# Mutational analysis of a nanobody against a lytic transglycosylase

The target was a lytic transglycosylase.

Target sequence: MKKSLLALLAFSFSVQAAPQMCFTQAGRDFHIDPLLLTAIAIQESRLIPDAVNKANKNGSEDVCGMQINSSHYPELKRFNISRATLLHDPCLCVYTGAWVLARNFKAYGKNWDSVGMYNAGASVKNIGIRREYAKKIKSIYTILLTRQALLSPHPHPANDVKTVMNNKNPASPGE

Starting nanobody, numbered sequentially along the chain: DVQLVESGGGLVQPGGSLRLSCAASESISGIYFMAWYRQGPGEQRELVAVIIGPRYTRYADSVKGRFTISRDNAKNMVYLLMSNLRPEDTAVYYCNRTEDSPWGQGTQVTVSS

The predicted pose of the binder on its target:
């Protein structure tokens, strides 16, 4: 009458967390404010990790949450990073975007013009386009900074009215 | 241009371990991609491992779980810790960062009974 045999097939549910955009990790590793990387991803893809844009006039494409341009594919291929890898690994996409931005910062300094080069490159013919892009990123970044300051559980000088108002127009990215 | 010098190779039995070193001639703190490649007898050079920034790593499927890439920017060093070595890991191992960097002499790893 008593049956003591419970063969619980313990399916080990390794709930593998879906790969996520790793803004904090990449920002720390590249010495870039994670909120700046987040602002770029919001502008580029609205945080859609596998976004694809094929509408570029020069026939290139942009892929994943950071909208990595296909002009980077030859260099990335040396490291076994393909279009498919970028689309299926959101954290790698963020690292690649952080790398692109860090190269701009190294070459041209840490300023809003270098942020604009993320979209439009460094060509003098693109000054207007990269200024427009930098304004969009600066606006989103400033909103994110203000939100972070207002929601902090331990307010400090950065949370007072003067500091919050200064964050609406930061002098440089990642201050 | 950054010169890269590989060392730490040798003869090892199957199941053994080796640590390869890559010494850079100048600072690598501004070099975001560093990688190890290998070329076996009669084969093309293939990627083994890449490190992006200080700690984000990716590996070829053939070495996952056995090899670990790391770097020490203060010492201008990149490392490849190889464990549970197999005969098919026999190759000359190279480190590099970009296609513009010349390949070094490499370091020979031989896994043989």
């Amino acid at each position: 009458m008593k049956k003591s045999l419970l063969a619980l097939l313990a399916f080990s549910f390794s709930v593998q967390a879906a790969p996520q955009m790793c803004f904090t990790q990449a920002g720390r590793d590249f010495h870039i404010d994670p909120l700046l990387l987040t602002a770029i991803a919001i502008q580029e893809s609205r945080l859609i990790p596998d976004a694809v844009n094929k509408a570029n006039k020069n026939g290139s494409e942009d892929v994943c949450g950071m909208q990595i341009n296909s002009s980077h594919y030859p260099e990335l291929k040396r490291f076994n990073i393909s279009r498919a890898t970028l689309l299926h690994d959101p954290c790698l996409c963020v690292y690649t975007g952080a790398w692109v931005l860090a190269r701009n910062f190294k070459a041209y300094g840490k300023n809003w013009d270098s942020v604009g080069m993320y979209n439009a490159g460094a060509s003098v013919k693109n000054i207007g386009i990269r200024r427009e892009y930098a304004k969009k990123i600066k606006s989103i970044y400033t909103i994110l900074l203000t939100r972070q300051a207002l929601l902090s559980p331990h307010p400090h000088p950065a949370n007072d009215v003067k500091t919050v108002m200064n964050n609406k127009n930061p002098a440089s990215p990642g201050e | 241009d950054v010169q890269l010098v590989e060392s730490g190779g040798g003869l090892v039995q199957p199941g053994g371990s080796l640590r390869l070193s890559c010494a850079a001639s100048e600072s690598i703190s501004g070099i975001y991609f560093m990688a190890w490649y290998r070329q076996g007898p009669g084969e093309q050079r293939e990627l083994v491992a890449v490190i992006i920034g200080p700690r984000y790593t990716r590996y070829a499927d053939s070495v996952k779980g056995r090899f670990t890439i790391s770097r020490d920017n203060a010492k201008n060093m990149v490392y490849l810790l190889m464990s549970n070595l197999r005969p098919e890991d026999t190759a000359v191992y190279y480190c590099n960062r970009t296609e513009d960097s010349p390949w070094g002499q490499g370091t020979q790893v031989t896994v043989s009974s």

All structures, and all gains, losses and ties in binding, were computed rather than measured.

## Round 1: Y56T

Y56T replaced a CDR2 tyrosine that hydrogen-bonded to target D89 and lay against target C91, L92 and Y95. The mutation pushed predicted binding sharply downward. No reliable pose emerged, but threonine was probably too short to both cover this patch and reach the aspartate.

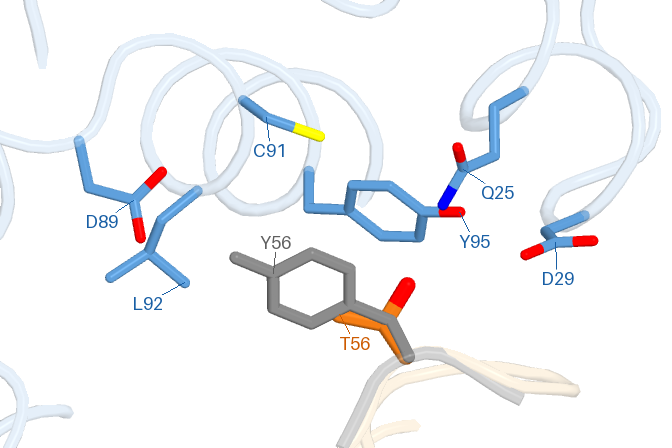
Y56T laid onto the parent's pose, with the old side chain gray, the new one orange and target Q25, D29, D89, C91, L92 and Y95 blue. Throughout, dashed lines are the polar contacts of just the one model drawn; the text goes by what most predictions agree on, which may be fewer bonds.

## Round 2: F33I

F33I changed a CDR1 residue that touched target L76, F79 and W99. The predicted binding verdict was unfavorable, and the starting design remained the parent. I33 retained only target F79, suggesting that in this parent the smaller side chain left the hydrophobic patch less well covered.

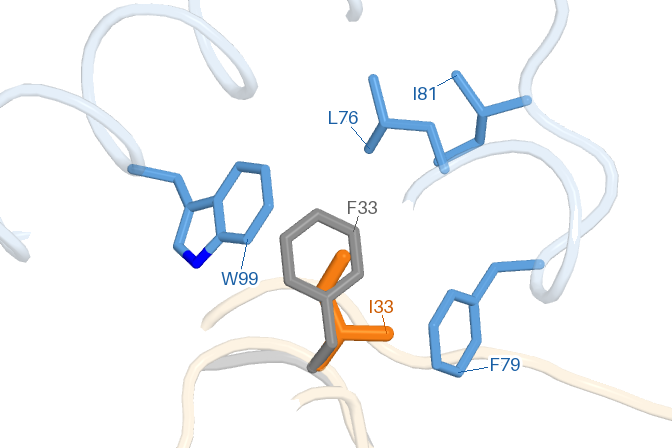
F33I beside target L76, F79, I81 and W99.

## Round 3: G30N+I31A+R55H

In CDR1, G30 formed a backbone hydrogen bond with target K106 and I31 had no steady partner; in CDR2, R55 formed a salt bridge with target D29. G30N+I31A+R55H was predicted to bind more strongly than the parent and replaced it.

N30 rested against target K106, A31 still lacked a steady contact, and H55 hydrogen-bonded to target D29. The salt bridge thus appeared dispensable, although no single mutation could be credited with the gain.

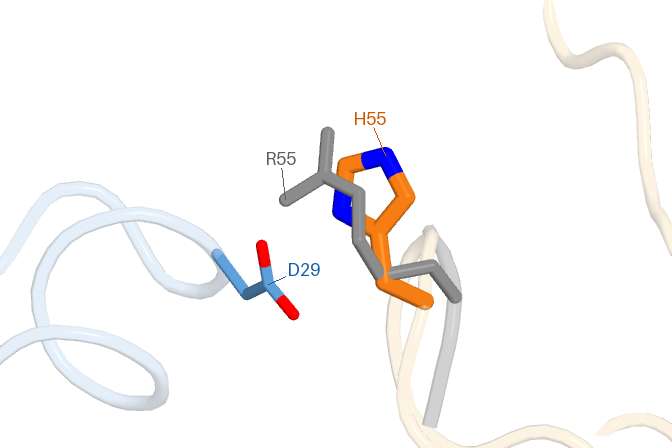
R55H beside target D29.

## Round 4: H55R+Y56S+T98D

H55 hydrogen-bonded to target D29, Y56 engaged target D89, C91, L92 and Y95, and T98 in CDR3 made a backbone hydrogen bond to target R78. H55R+Y56S+T98D drove modelled binding steeply downward.

S56 touched only target Y95. R55 regained its salt bridge but approached the like charge of target R28, while D98 met target F79 and hydrogen-bonded to target W99. Target K106 paired with binder E99 but also lay near the positive binder R97. Loss of the tyrosine was a likely contributor, given round 1.

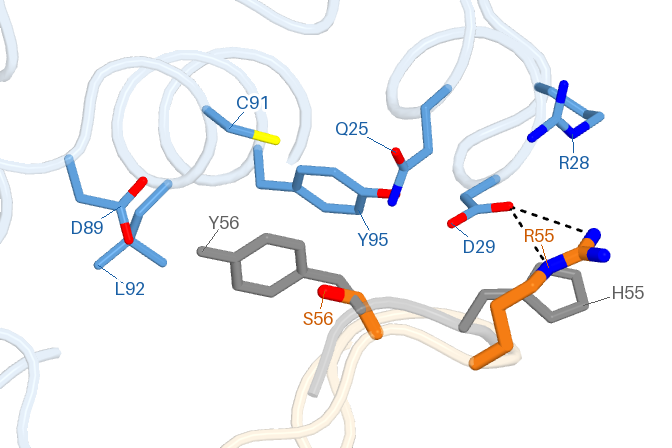
Y56S+H55R with target Q25, R28, D29, D89, C91, L92 and Y95.

## Round 5: Y32V+A35L

In CDR1, Y32 contacted target F30, W99, A102 and R103, and A35 sat against target F79. For Y32V+A35L, the computed verdict was strongly unfavorable.

V32 kept only target F30 and W99, and L35 still touched target F79. Binder N30, F33 and Y37 lost their contacts with target K106, L76 and R78, respectively. The bulkier leucine may have displaced its neighbors, but its effect could not be separated from that of Y32V.

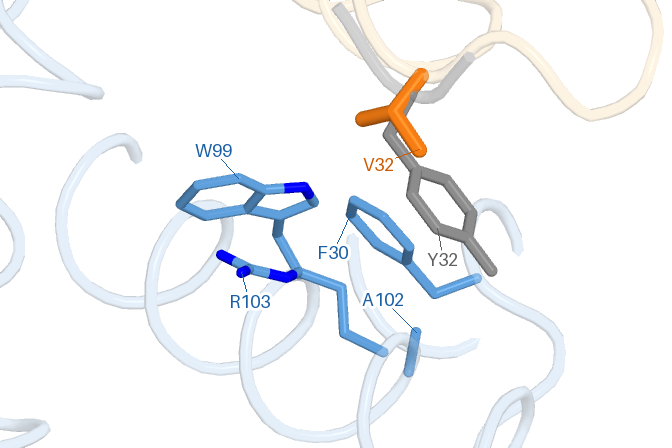
Y32V with target F30, W99, A102 and R103.

## Round 6: A35V+T98W+E99W

A35 faced target F79, while the T98 backbone and E99 in CDR3 engaged target R78. A35V+T98W+E99W was predicted to bind far more weakly than the parent.

V35 and W99 kept their predecessors' partners, but W98 only grazed target R78 and lacked the hydrogen bond. Three enlarged side chains plausibly crowded this part of the target helix.

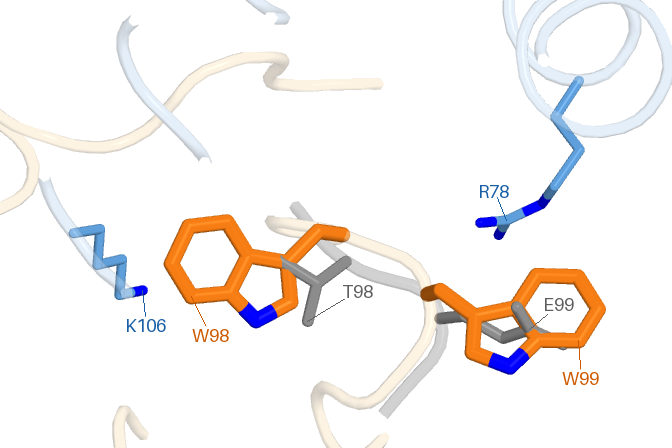
T98W+E99W near target R78 and K106, with the parent laid onto the new pose.

## Round 7: Y32F+A35Y

Y32F+A35Y removed the hydroxyl from the ring touching target F30, W99, A102 and R103, and replaced the methyl group facing target F79 with an aromatic side chain. Together they pushed predicted binding far downward. The complex could not be modelled with confidence. Limited room at position 35 would fit this round and the previous two, although that position never changed alone.

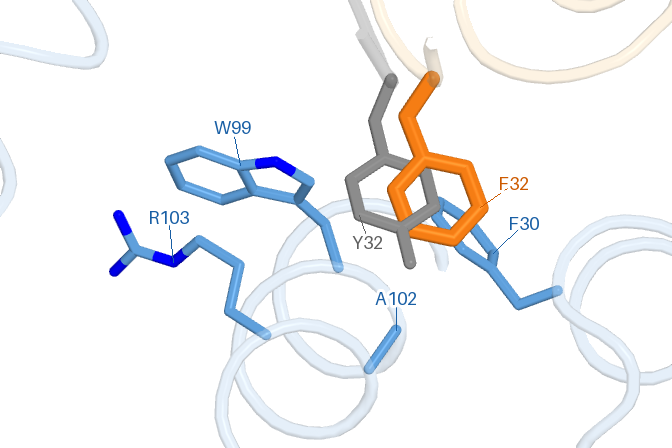
Y32F with target F30, W99, A102 and R103.

## Round 8: I52L+E99P

I52 in CDR2 lay against target F30 and Y95, and E99 against target R78. The predicted verdict on I52L+E99P was neutral, so the parent was retained.

L52 kept only target Y95, and P99 brushed target E75. In CDR1, A31 gained target W99, A102 and R103, whereas N30 lost target K106 and Y32 lost target F30 and W99. These shifts may have roughly cancelled.

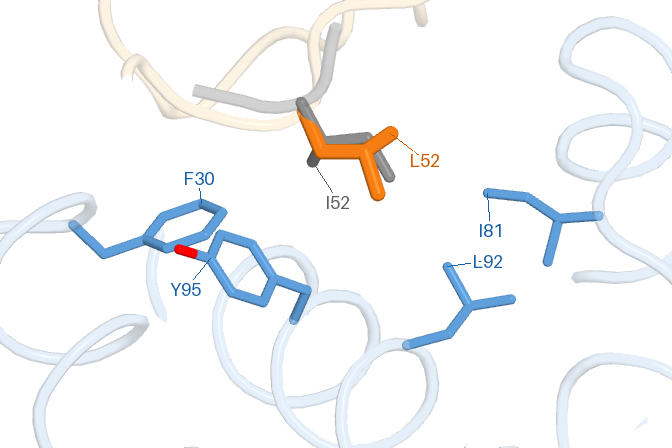
I52L among target F30, I81, L92 and Y95.

## Round 9: E99G

E99G removed a CDR3 side chain that leaned on target R78. The variant was expected to bind about as strongly as the parent and was not kept. G99 formed a backbone hydrogen bond to target R78 as binder T98 lost its own, and binder F33 gained target I81. The glutamate side chain apparently contributed little here.

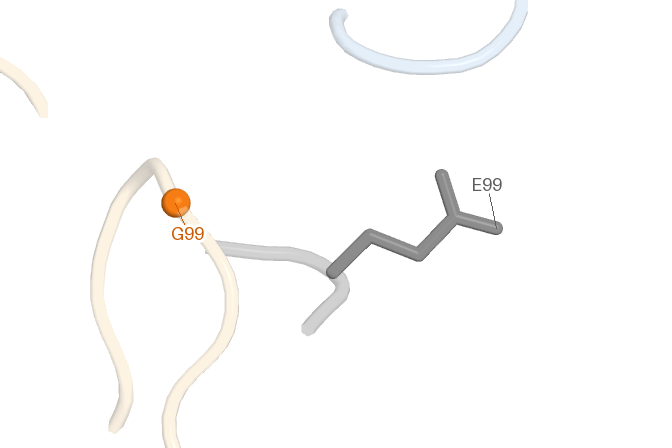
E99G with the parent laid onto the new pose and no target residue near enough to draw.

## Round 10: R97K

R97K altered a CDR3 residue whose backbone hydrogen-bonded to target R78. It left predicted binding essentially unmoved, and the parent stood. K97 made the same bond, probably because a main-chain contact depends little on which long, positive side chain is attached.

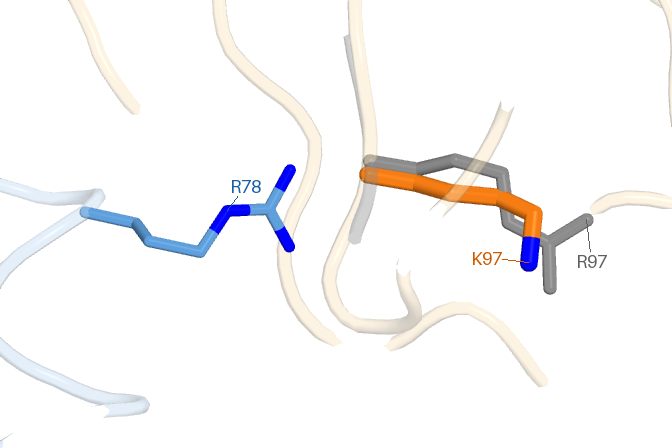
R97K beside target R78.

## Round 11: A35R+R58Q+E99D

A35 touched target F79 and E99 touched target R78, while R58 in CDR2 formed a salt bridge with target D89 and contacted target L92. For A35R+R58Q+E99D, the modelled verdict was heavily unfavorable.

No dependable pose was available to explain the result. A long, charged residue against target F79, the loss of the salt bridge, or both could have been responsible.

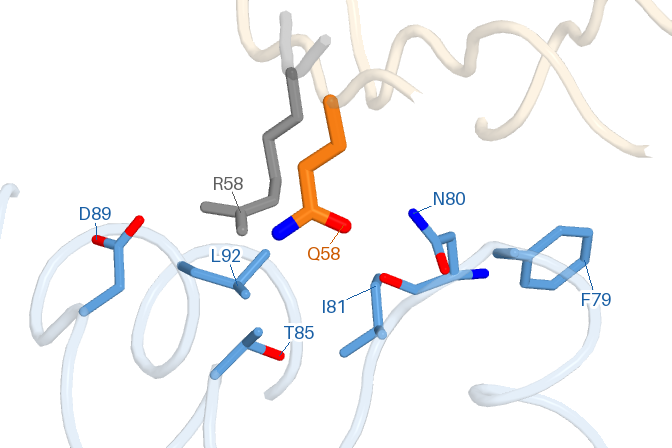
R58Q with target F79, N80, I81, T85, D89 and L92.

## Round 12: P54E

P54E replaced a CDR2 proline that rested on target D29. This variant was predicted to bind more strongly and became the parent.

E54 made a backbone hydrogen bond to target D29, despite their like charges. Binder H55 added its own backbone bond to that aspartate and a contact with target Q25, and binder Y56 now also pressed against target D89. Replacing proline frees a backbone amide and relaxes the loop, which probably mattered more than the added charge.

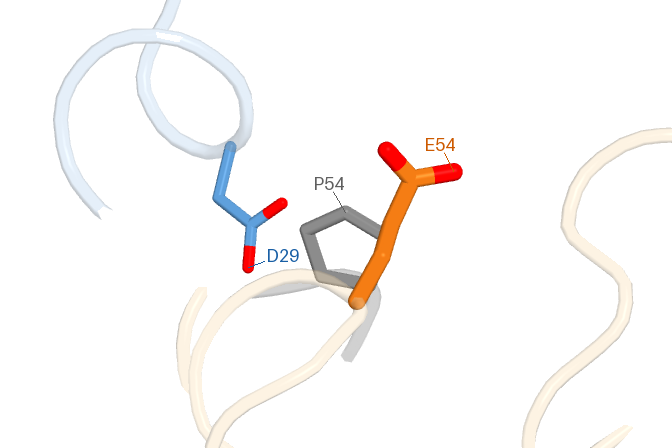
P54E beside target D29.

## Round 13: H55R+E99P

H55 touched target Q25 and hydrogen-bonded to target D29, and E99 lay on target R78. H55R+E99P moved computed binding in neither direction appreciably and was not carried forward.

R55 kept the backbone bond and formed a salt bridge with target D29, while P99 stayed against target R78. That arginine gained a salt bridge with binder D100 but lost hydrogen bonds with binder Y37 and T98, possibly an even exchange.

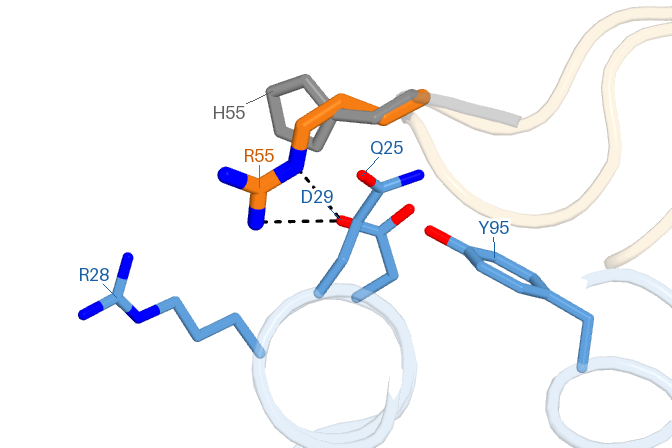
H55R with target Q25, R28, D29 and Y95.

## Round 14: Y32F+H55Y+R58F

Y32 contacted target F30, W99 and A102, and H55 engaged target Q25 and D29. R58 touched target T85 and L92 and paired with target D89. The predicted verdict on Y32F+H55Y+R58F was strongly unfavorable.

F32 kept the same partners. Y55 reached target R28 but lost the side-chain hydrogen bond to target D29, and F58 shifted to target F79 and I81. Removing polar partners from both aspartates was a plausible cause, though none of the mutations was tested alone.

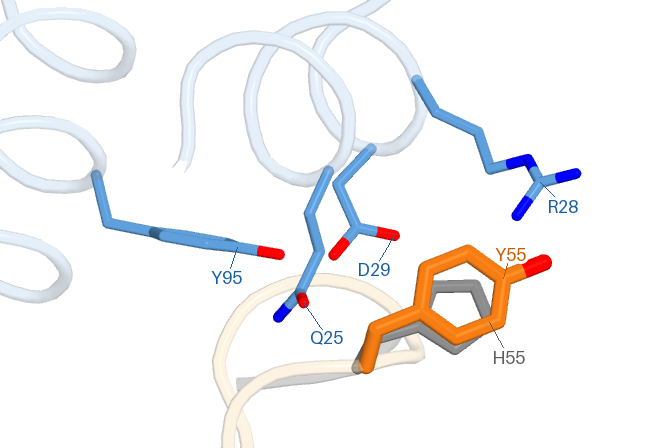
H55Y with target Q25, R28, D29 and Y95.

## Round 15: F33I+T98S

F33 lay against target L76, F79 and W99, and the T98 backbone hydrogen-bonded to target R78. F33I+T98S pushed predicted binding upward, and both mutations were kept.

I33 and S98 each contacted target F79 and W99. Binder Y32 left target F30, W99 and A102, while binder N30 gained target F30 and a hydrogen bond to the target D29 backbone. The binder A31 backbone bonded to target W99. Since F33I alone had been unfavorable in round 2, its effect seemed to depend on context, supplied by T98S, the mutations kept in between, or both.

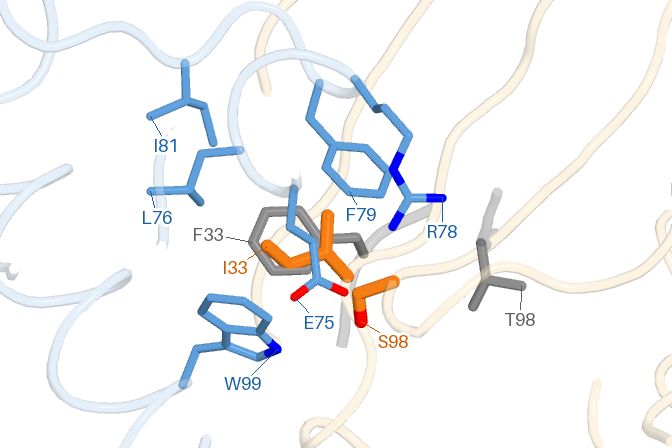
F33I+T98S with target E75, L76, R78, F79, I81 and W99.

## Final design and target preferences

The best design carried G30N+I31A+F33I+P54E+R55H+T98S. It was predicted to bind far better than the starting nanobody, and its interface was modelled with confidence.

Final sequence: DVQLVESGGGLVQPGGSLRLSCAASESISNAYIMAWYRQGPGEQRELVAVIIGEHYTRYADSVKGRFTISRDNAKNMVYLLMSNLRPEDTAVYYCNRSEDSPWGQGTQVTVSS

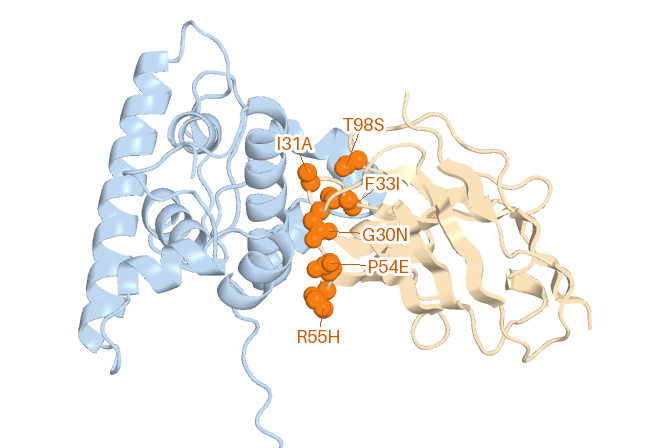
The final complex, with the target pale blue, the binder pale orange and side chains that differ from the start as orange spheres.

The predictions favored a tyrosine at binder position 56, covering target C91, L92 and Y95 while hydrogen-bonding to target D89. Target F79 was enclosed by the aliphatic binder residues I33, A35, L47 and V50, with a small serine at 98. Target D29 was served by backbone hydrogen bonds from a proline-free position 54 and from position 55, where histidine or arginine could add a polar side-chain contact. Binder R58 was retained, although it finally touched only target T85, and binder D100 paired with target R78. Lysine at 97 and glycine or proline at 99 were tolerated.

The predictions most clearly disfavored shortening binder Y56. On evidence from combined mutations only, they also argued against enlarging A35, replacing R58 with an uncharged residue, or placing tryptophans at 98 and 99.